Substitutions in a nanobody designed against a plant phospholipase A2

The target is a phospholipase A2 from a flowering plant (Mesangiospermae), a type of enzyme that hydrolyses phospholipids. The sequence used may represent only one domain of the protein, and the binder is a nanobody (VHH) of 123 residues.

Target sequence: MLQETCSRSCVAESCETFGIRYGKFCGVGWSGCPGEKPCDDLDACCMAHDECVEKGGMTNVKCHEKLNKCMKKVKKSGKVGFSKLCPYDLAIPTMTQGMDMAILLSQLGGLSGLEKE

Starting nanobody sequence: DVQLVESGGGLVQPGGSLRLSCAASGFTSSLLLMGWFRQAPGKEREFIGAIVVKGGAAFYAVSEWGRFTISRDNSKNTLYLQMNSLRPEDTAVYYCAATTEVKDFSMEDWTYWGQGTLVTVSS

Computed backbone of the complex, before any changes:
């Protein structure tokens, strides 16, 4: 393996919108490099979600439900995330609303293009 | 084609309330989402919230949670935005938007836009 390795920084962008990018794994079209560790427990939830949708696609509502459950556990933990600019109190509600919408749209057949990420 | 026409904008005092309407006409049977955006002078257009046409689930930007309510009258194809506890910072042109599909939850997903209605919050 003499080529440049895949590496991704922990980011906190657009934390109040559906375009949120958080950590290495959270966000549409935002996935981390294989083998990298997540930035915090919330980012770990997203890593598991990315793995789930890679296998089952974005129309697999079970993946989205698992993410919502994971985020609830993180919120209950009382721990602090890696970013002060995008704290759990902002990031988790934003992503929960995004997942709730994705679940509804998947059940209605209204998602396109998201499975190609 | 879908046409969206906003109404209900105007001048209101701080602390007041205002209800905006957005009438949808044309080929509306395939609409998936309808939503509200606003743009203050010199600012980028920002998302307020959206409603899933089938079933009526509403979703909001976190910063607007609690003051604004989105609802829809299915029989009239009319989207509403109820705004309470208005502040001077809410002064903006308010836009209704709609789409038939979602690709990545970006602004580019929103295919149809109204011309906007001005809301001014001033004493």

The site on the target combines a helical stretch, from Leu90 to Leu108, with loop residues between Glu13 and Val28 and between Gly110 and Leu114. Numbering runs sequentially along each chain and follows no antibody scheme. Structures and outcomes alike are computed rather than measured, with changes in binding reflecting how a model rates each interface. Each candidate is compared with the parent sequence, meaning the best design up to that point. The first parent is the starting nanobody, which cannot be placed on the target with confidence.

1. The substitution p.Leu32Glu, in CDR1, ranks worse than the parent sequence. It exchanges a hydrophobic side chain for a negatively charged one. Neither version has a reliable position on the target, so contacts cannot explain the loss.

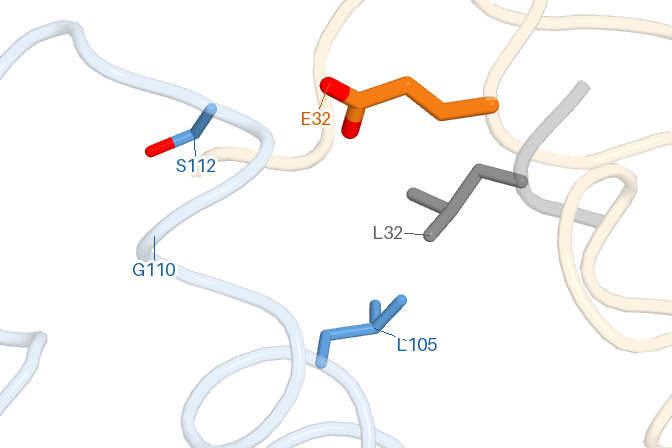
Binder substitution p.Leu32Glu, with the old side chain in gray, the new one in orange, and target Leu105, Gly110 and Ser112 in blue. Throughout, dashed lines are the polar contacts of just the one model drawn; some don't hold up in repeat predictions, and the text doesn't count them.

2. Combining p.Leu33His in CDR1 with p.Phe59Ser in CDR2 gives weaker predicted binding. Both make a hydrophobic position more polar, which may leave less surface suited to burial. The binding arrangement is uncertain before and after, however, and the effects cannot be separated. The starting sequence remains the parent.

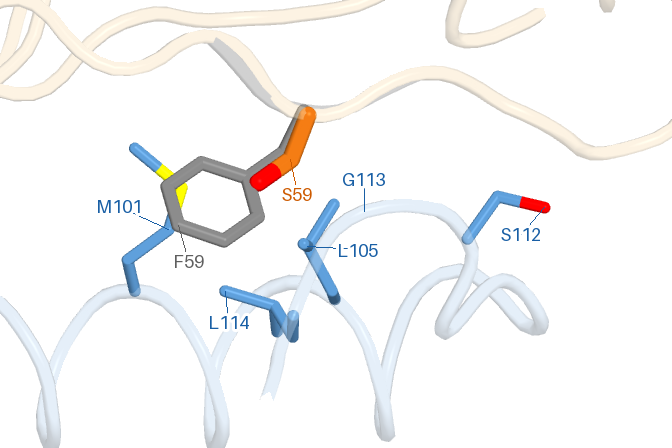
Binder substitution p.Phe59Ser, with the old binder laid onto the new pose, beside target Met101, Leu105, Ser112 and Leu114.

3. The candidate carrying p.Ala57Phe in CDR2 and p.Ser106Arg in CDR3 ranks better. A defined complex now emerges, in which binder Phe57 rests against target Leu104. Binder Arg106 forms a salt bridge with target Glu13 and a hydrogen bond to the backbone of target Gly19, and it also lies against target Arg21 despite their shared positive charge. A larger hydrophobic group on the helix and a long polar group on the loop could each help, so neither receives sole credit. Both are carried forward in the new parent sequence.

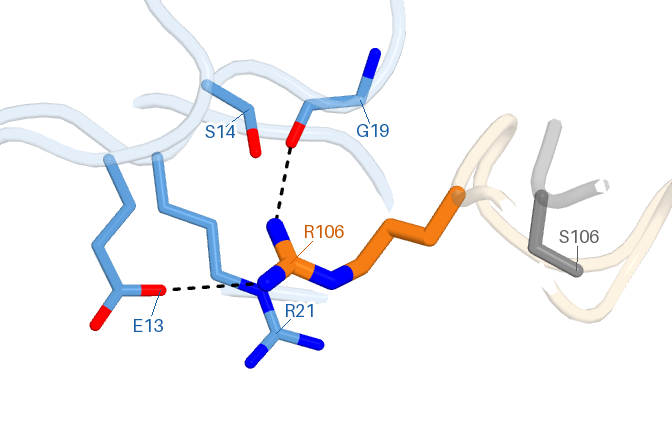
Binder substitution p.Ser106Arg with target Glu13, Ser14, Gly19 and Arg21.

4. In CDR1, p.Leu33Phe produces a large predicted loss. The parent's Leu33 fits against Met101 and Leu105 of the target helix, whereas the variant has no dependable placement. Since phenylalanine is also hydrophobic, the likely difficulty is shape: its broad, rigid ring may not fit where a branched leucine does.

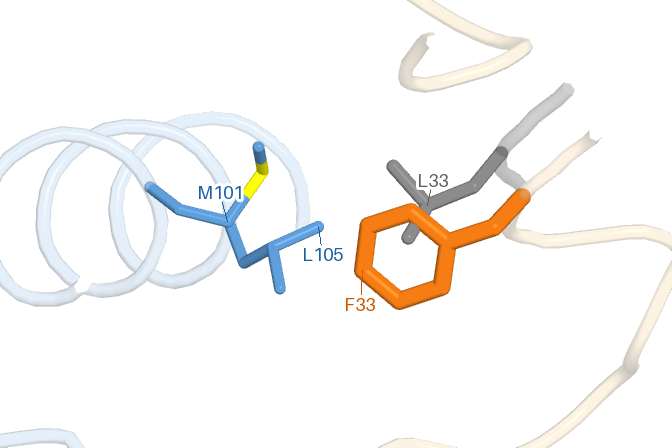
Binder substitution p.Leu33Phe beside target Met101 and Leu105.

5. With p.Glu101Asn in CDR3, predicted binding is about the same. Binder Glu101 only grazes target Gly110 and Ser112, while the shorter, neutral asparagine hydrogen-bonds to that serine. Elsewhere, binder Val52 gains contact with target Met101, and binder Phe57 with target Asp100 and Met101. Against this, binder Phe59 leaves target Asp100 and binder Val102 leaves target Leu105. These shifts may offset one another, and the substitution is not retained.

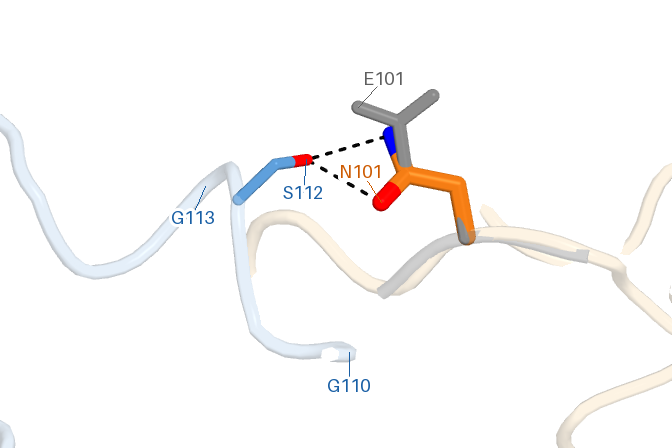
Binder substitution p.Glu101Asn with target Gly110, Ser112 and Gly113.

6. The CDR3 pair p.Val102Met and p.Arg106Gln ranks far worse. In the parent sequence, Val102 sits against target Leu105 and Leu111, and Arg106 engages target Glu13, Gly19 and Arg21. The variant can no longer be positioned reliably. Methionine lengthens a compact hydrophobic side chain and glutamine cannot form a salt bridge, so either change, or both, could be responsible.

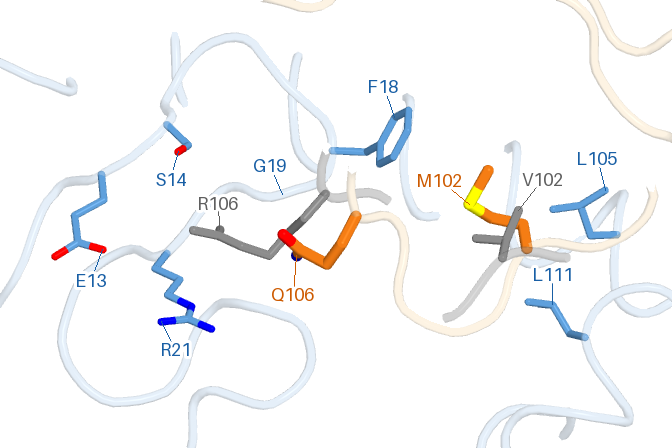
Binder substitutions p.Val102Met and p.Arg106Gln with target Glu13, Gly19, Arg21, Leu105 and Leu111.

7. Predicted binding is far weaker with p.Arg106His alone. The arginine's bonds to target Glu13 and Gly19 give way to an uncertain complex. Histidine is shorter, more rigid and mostly uncharged at neutral pH, so in this parent its ring may sit poorly against the target loop while failing to replace those bonds.

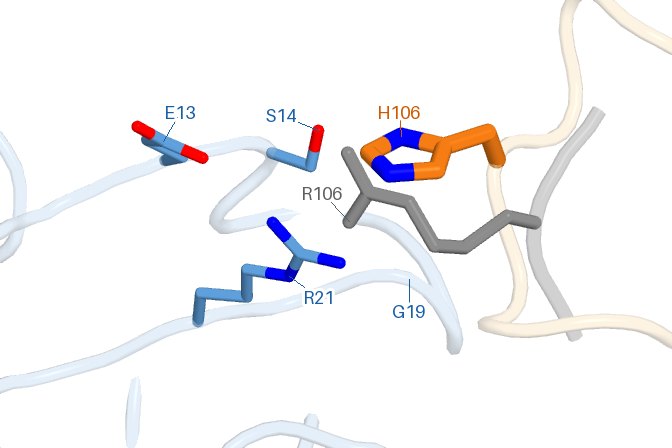
Binder substitution p.Arg106His near target Glu13, Ser14, Gly19 and Arg21.

8. A large predicted loss follows p.Val52Phe in CDR2. Binder Val52 lies against target Leu104 and Leu105, and with phenylalanine there the model finds no convincing arrangement. As at binder position 33, a plausible reading is that the space against the helix suits an aliphatic side chain and is too tight for an aromatic ring.

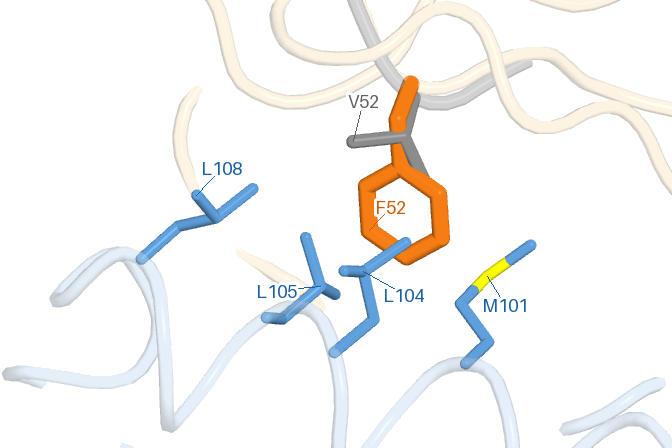
Binder substitution p.Val52Phe, with the variant laid onto the parent's pose, beside target Met101, Leu104, Leu105 and Leu108.

9. Together, p.Phe105Leu and p.Glu108Asp in CDR3 leave the ranking essentially unchanged. Binder Phe105 spans target Phe18, Val28, Met101, Ala102 and Leu105, of which leucine keeps only Phe18. Neither acidic residue at binder position 108 makes a persistent contact. Binder Val102 also loses target Leu105, and binder Asp104 loses target Val28. Compensation may come from binder Val52 meeting target Met101, and from target Glu16 gaining a contact with binder Ala61 and a hydrogen bond with the backbone of binder Val62. The parent sequence is kept.

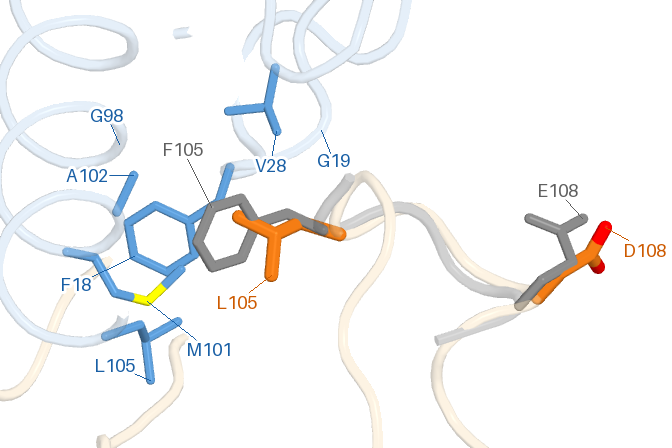
Binder substitutions p.Phe105Leu and p.Glu108Asp with target Phe18, Val28, Met101, Ala102 and Leu105.

10. Pairing p.Val52Asn in CDR2 with p.Asp104Tyr in CDR3 makes predicted binding far weaker. The parent's Val52 touches target Leu104 and Leu105, and its Asp104 touches target Val28, but the candidate has no trustworthy orientation. Asparagine would put a polar amide against the leucines, and tyrosine would add considerable bulk beside the target loop. Their individual costs are unknown.

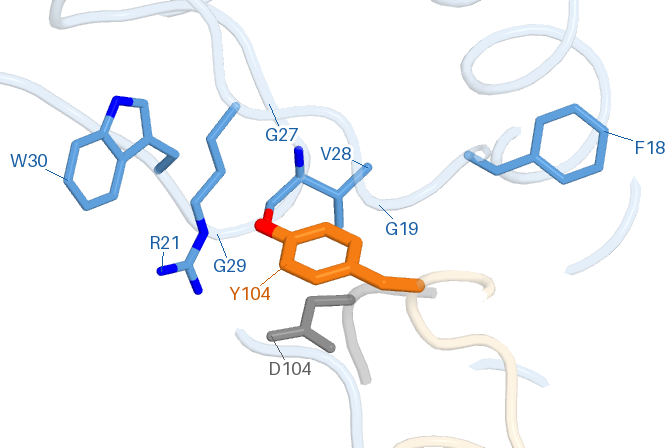
Binder substitution p.Asp104Tyr, with the variant superimposed on the parent's pose, near target Phe18, Arg21, Val28 and Trp30.

11. The CDR2 substitution p.Phe57Trp ranks far worse. Binder Phe57 contacts target Leu104, whereas the tryptophan variant cannot be placed with any assurance. Aromatic character is preserved, which suggests that the size or shape of the fused indole ring is the obstacle.

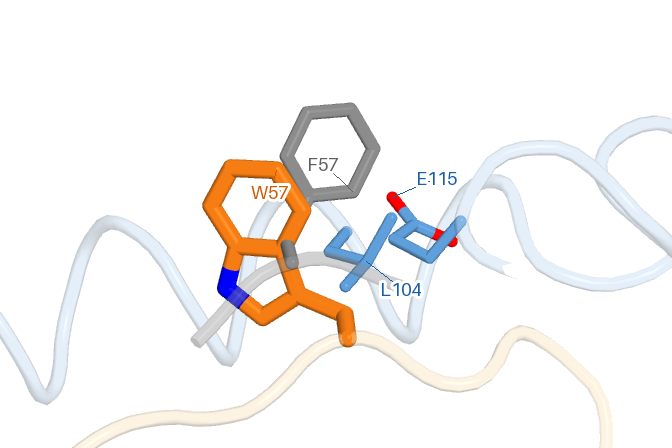
Binder substitution p.Phe57Trp with target Leu104 and Glu115.

12. At the same position, p.Phe57Tyr brings no appreciable predicted change. Tyrosine rests on target Leu104 just as phenylalanine does. A six-membered ring therefore seems to suit this contact, with the added hydroxyl offering no evident benefit or penalty. Phe57 stays in the parent sequence.

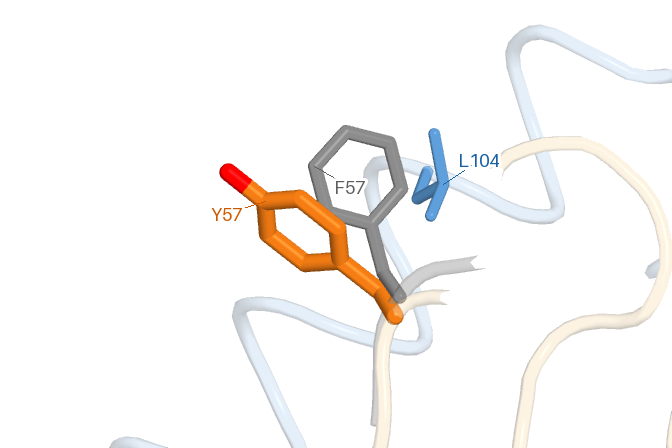
Binder substitution p.Phe57Tyr beside target Leu104.

13. Introducing p.Phe59Met in CDR2 with p.Phe105Ser in CDR3 causes a large predicted loss. Binder Phe59 covers target Phe18, Gln97, Asp100 and Met101, and binder Phe105 also reaches target Phe18 and Met101, so both rings link the target's loop to its helix. Without them the complex is poorly defined. Flexible methionine and small, polar serine probably cannot supply the same hydrophobic surface, although the loss cannot be divided between them.

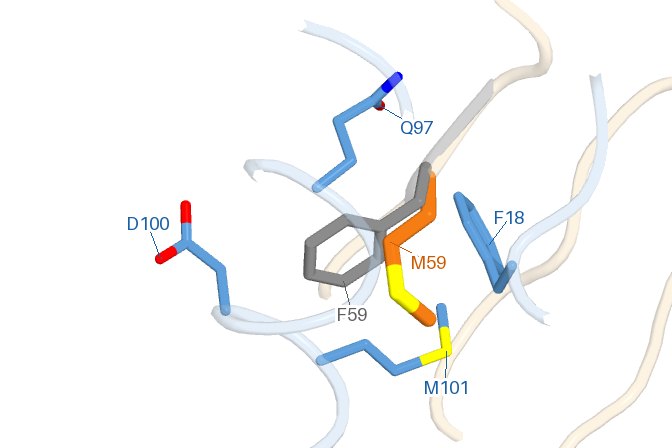
Binder substitution p.Phe59Met, with the variant laid onto the parent's pose, beside target Phe18, Gln97, Asp100 and Met101.

14. The adjacent CDR3 substitutions p.Asp104Ser and p.Phe105Trp rank far worse. Both parent residues contact target Val28, and binder Phe105 extends to target Phe18 and the helix. No reliable placement survives the exchange. Tryptophan may overfill the space between loop and helix, or losing the aspartate may alter the shape of CDR3; this candidate does not distinguish the possibilities.

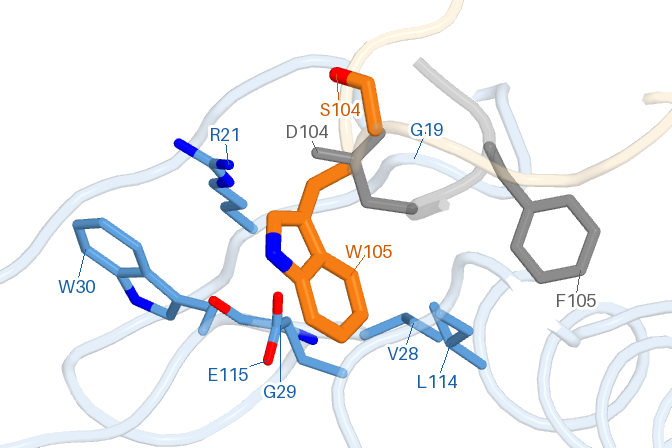
Binder substitutions p.Asp104Ser and p.Phe105Trp, with the variant superimposed on the parent's pose, near target Arg21, Val28, Trp30 and Leu114.

15. With p.Arg106Tyr in CDR3, predicted binding is far weaker. The parent's contacts with target Glu13, Gly19 and Arg21 have no dependable counterpart, because the variant's position is unresolved. Taken with the histidine result, this suggests that a rigid ring at binder position 106 is a poor match for the target loop.

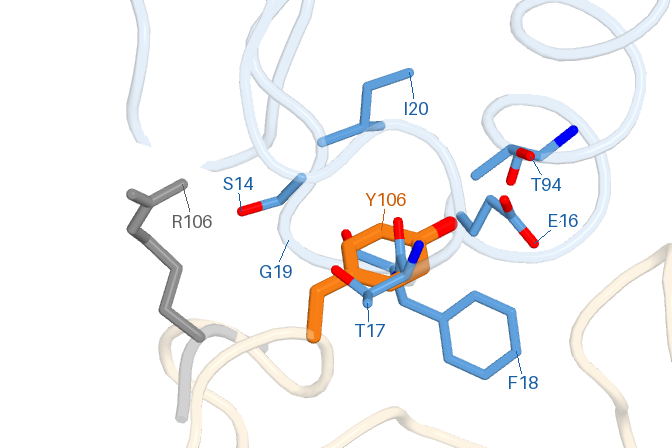
Binder substitution p.Arg106Tyr, with the variant laid onto the parent's pose, near target Ser14, Glu16, Thr17, Phe18 and Gly19.

16. The combination of p.Phe59Leu in CDR2 and p.Phe105Leu in CDR3 gives a large predicted loss. The rings that meet target Phe18 and Met101 both become smaller aliphatic groups, and the model no longer settles on a complex. Leucine at binder position 105 is tolerated in candidate 9, alongside p.Glu108Asp, so suspicion falls on position 59 or on removing both rings at once. Hydrophobicity alone appears insufficient here.

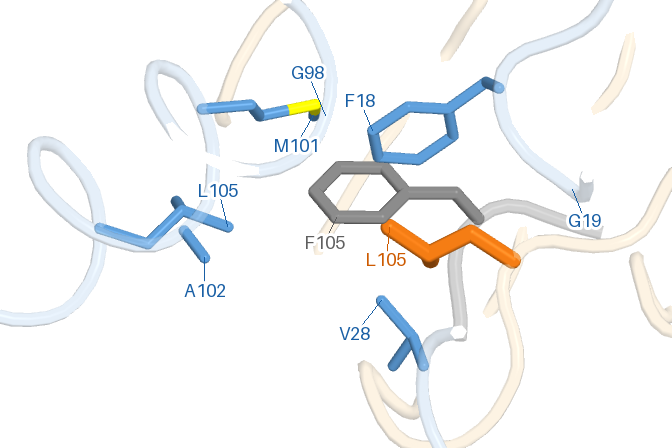
Binder substitution p.Phe105Leu with target Phe18, Val28, Gly98, Met101, Ala102 and Leu105.

17. The CDR3 substitution p.Trp110Phe ranks far better. Binder Trp110 has no consistent contact with the target, whereas the smaller phenylalanine lies against target Phe18. The rest of the interface also adjusts: binder Val52 gains target Met101, and binder Phe57 gains target Gln97 and Asp100, while binder Phe59 leaves target Asp100 and Met101 and binder Val102 leaves target Leu105. The smaller ring may allow a closer aromatic cluster around target Phe18, though the wider rearrangement could also contribute. This candidate becomes the parent sequence.

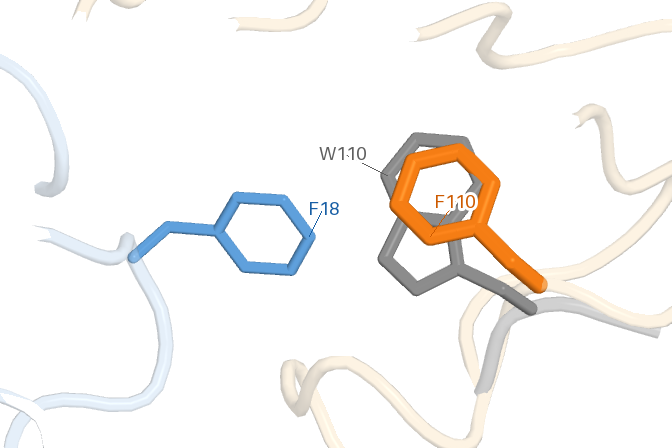
Binder substitution p.Trp110Phe beside target Phe18.

18. Restoring the starting residue through p.Arg106Ser leaves predicted binding about level. In this parent, Arg106 hydrogen-bonds to the backbone of target Gly19 and lies against target Gly19 and Arg21, without the earlier salt bridge. Serine only brushes target Phe18 and Gly19, while binder Phe105 gains contact with target Leu111. Relief of the repulsion with target Arg21 may balance the lost contacts. Arginine thus appears dispensable with binder Phe110 present, although this does not establish its role in the earlier parent. The substitution is not carried forward.

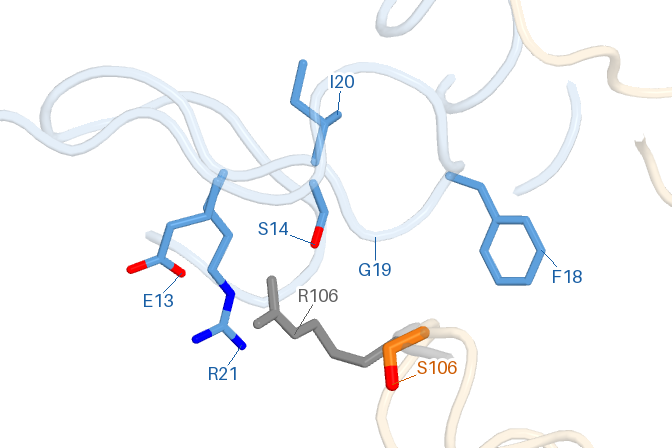
Binder substitution p.Arg106Ser with target Glu13, Phe18, Gly19 and Arg21.

The best design overall is candidate 17, which differs from the start by p.Ala57Phe, p.Ser106Arg and p.Trp110Phe. It ranks far better than the starting nanobody, and its interface is predicted with moderate confidence.

Final nanobody sequence: DVQLVESGGGLVQPGGSLRLSCAASGFTSSLLLMGWFRQAPGKEREFIGAIVVKGGFAFYAVSEWGRFTISRDNSKNTLYLQMNSLRPEDTAVYYCAATTEVKDFRMEDFTYWGQGTLVTVSS

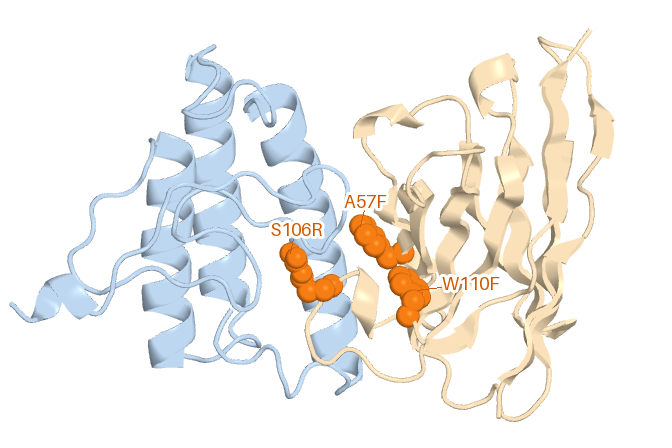
The whole final complex, with the target in pale blue, the binder in pale orange and the side chains that differ from the start as orange spheres.

The predictions favor a binder that surrounds target Phe18 with hydrophobic side chains while covering the neighboring helix. Binder Phe47, Phe59, Phe105, Met107 and Phe110 all meet that ring. Phenylalanine is strongly preferred to tryptophan at binder position 110, and it is the safest choice at 59 and 105, although leucine at 105 is tolerated in one combination. Along the helix, the predictions favor compact aliphatic residues, binder Leu33 and Val52, against target Met101 and Leu105. Binder position 57 suits phenylalanine, which in the final model meets target Gln97, Asp100 and Met101; tyrosine does about as well in the earlier parent.

The framework also contributes to the modelled interface, although no candidate varies it. Binder Val62 and Ser63 hydrogen-bond to target Glu16, the backbone of binder Tyr60 bonds to target Gln97, and binder Trp65 rests on target Pro93 and Gln97. Beside the target loop, binder position 106 accepts arginine or serine once Phe110 is in place. The predictions disfavor phenylalanine at binder positions 33 and 52, tryptophan at 57, histidine or tyrosine at 106, and the simultaneous loss of the rings at 59 and 105. On this largely hydrophobic site, they favor side chains of closely matched size over added bulk.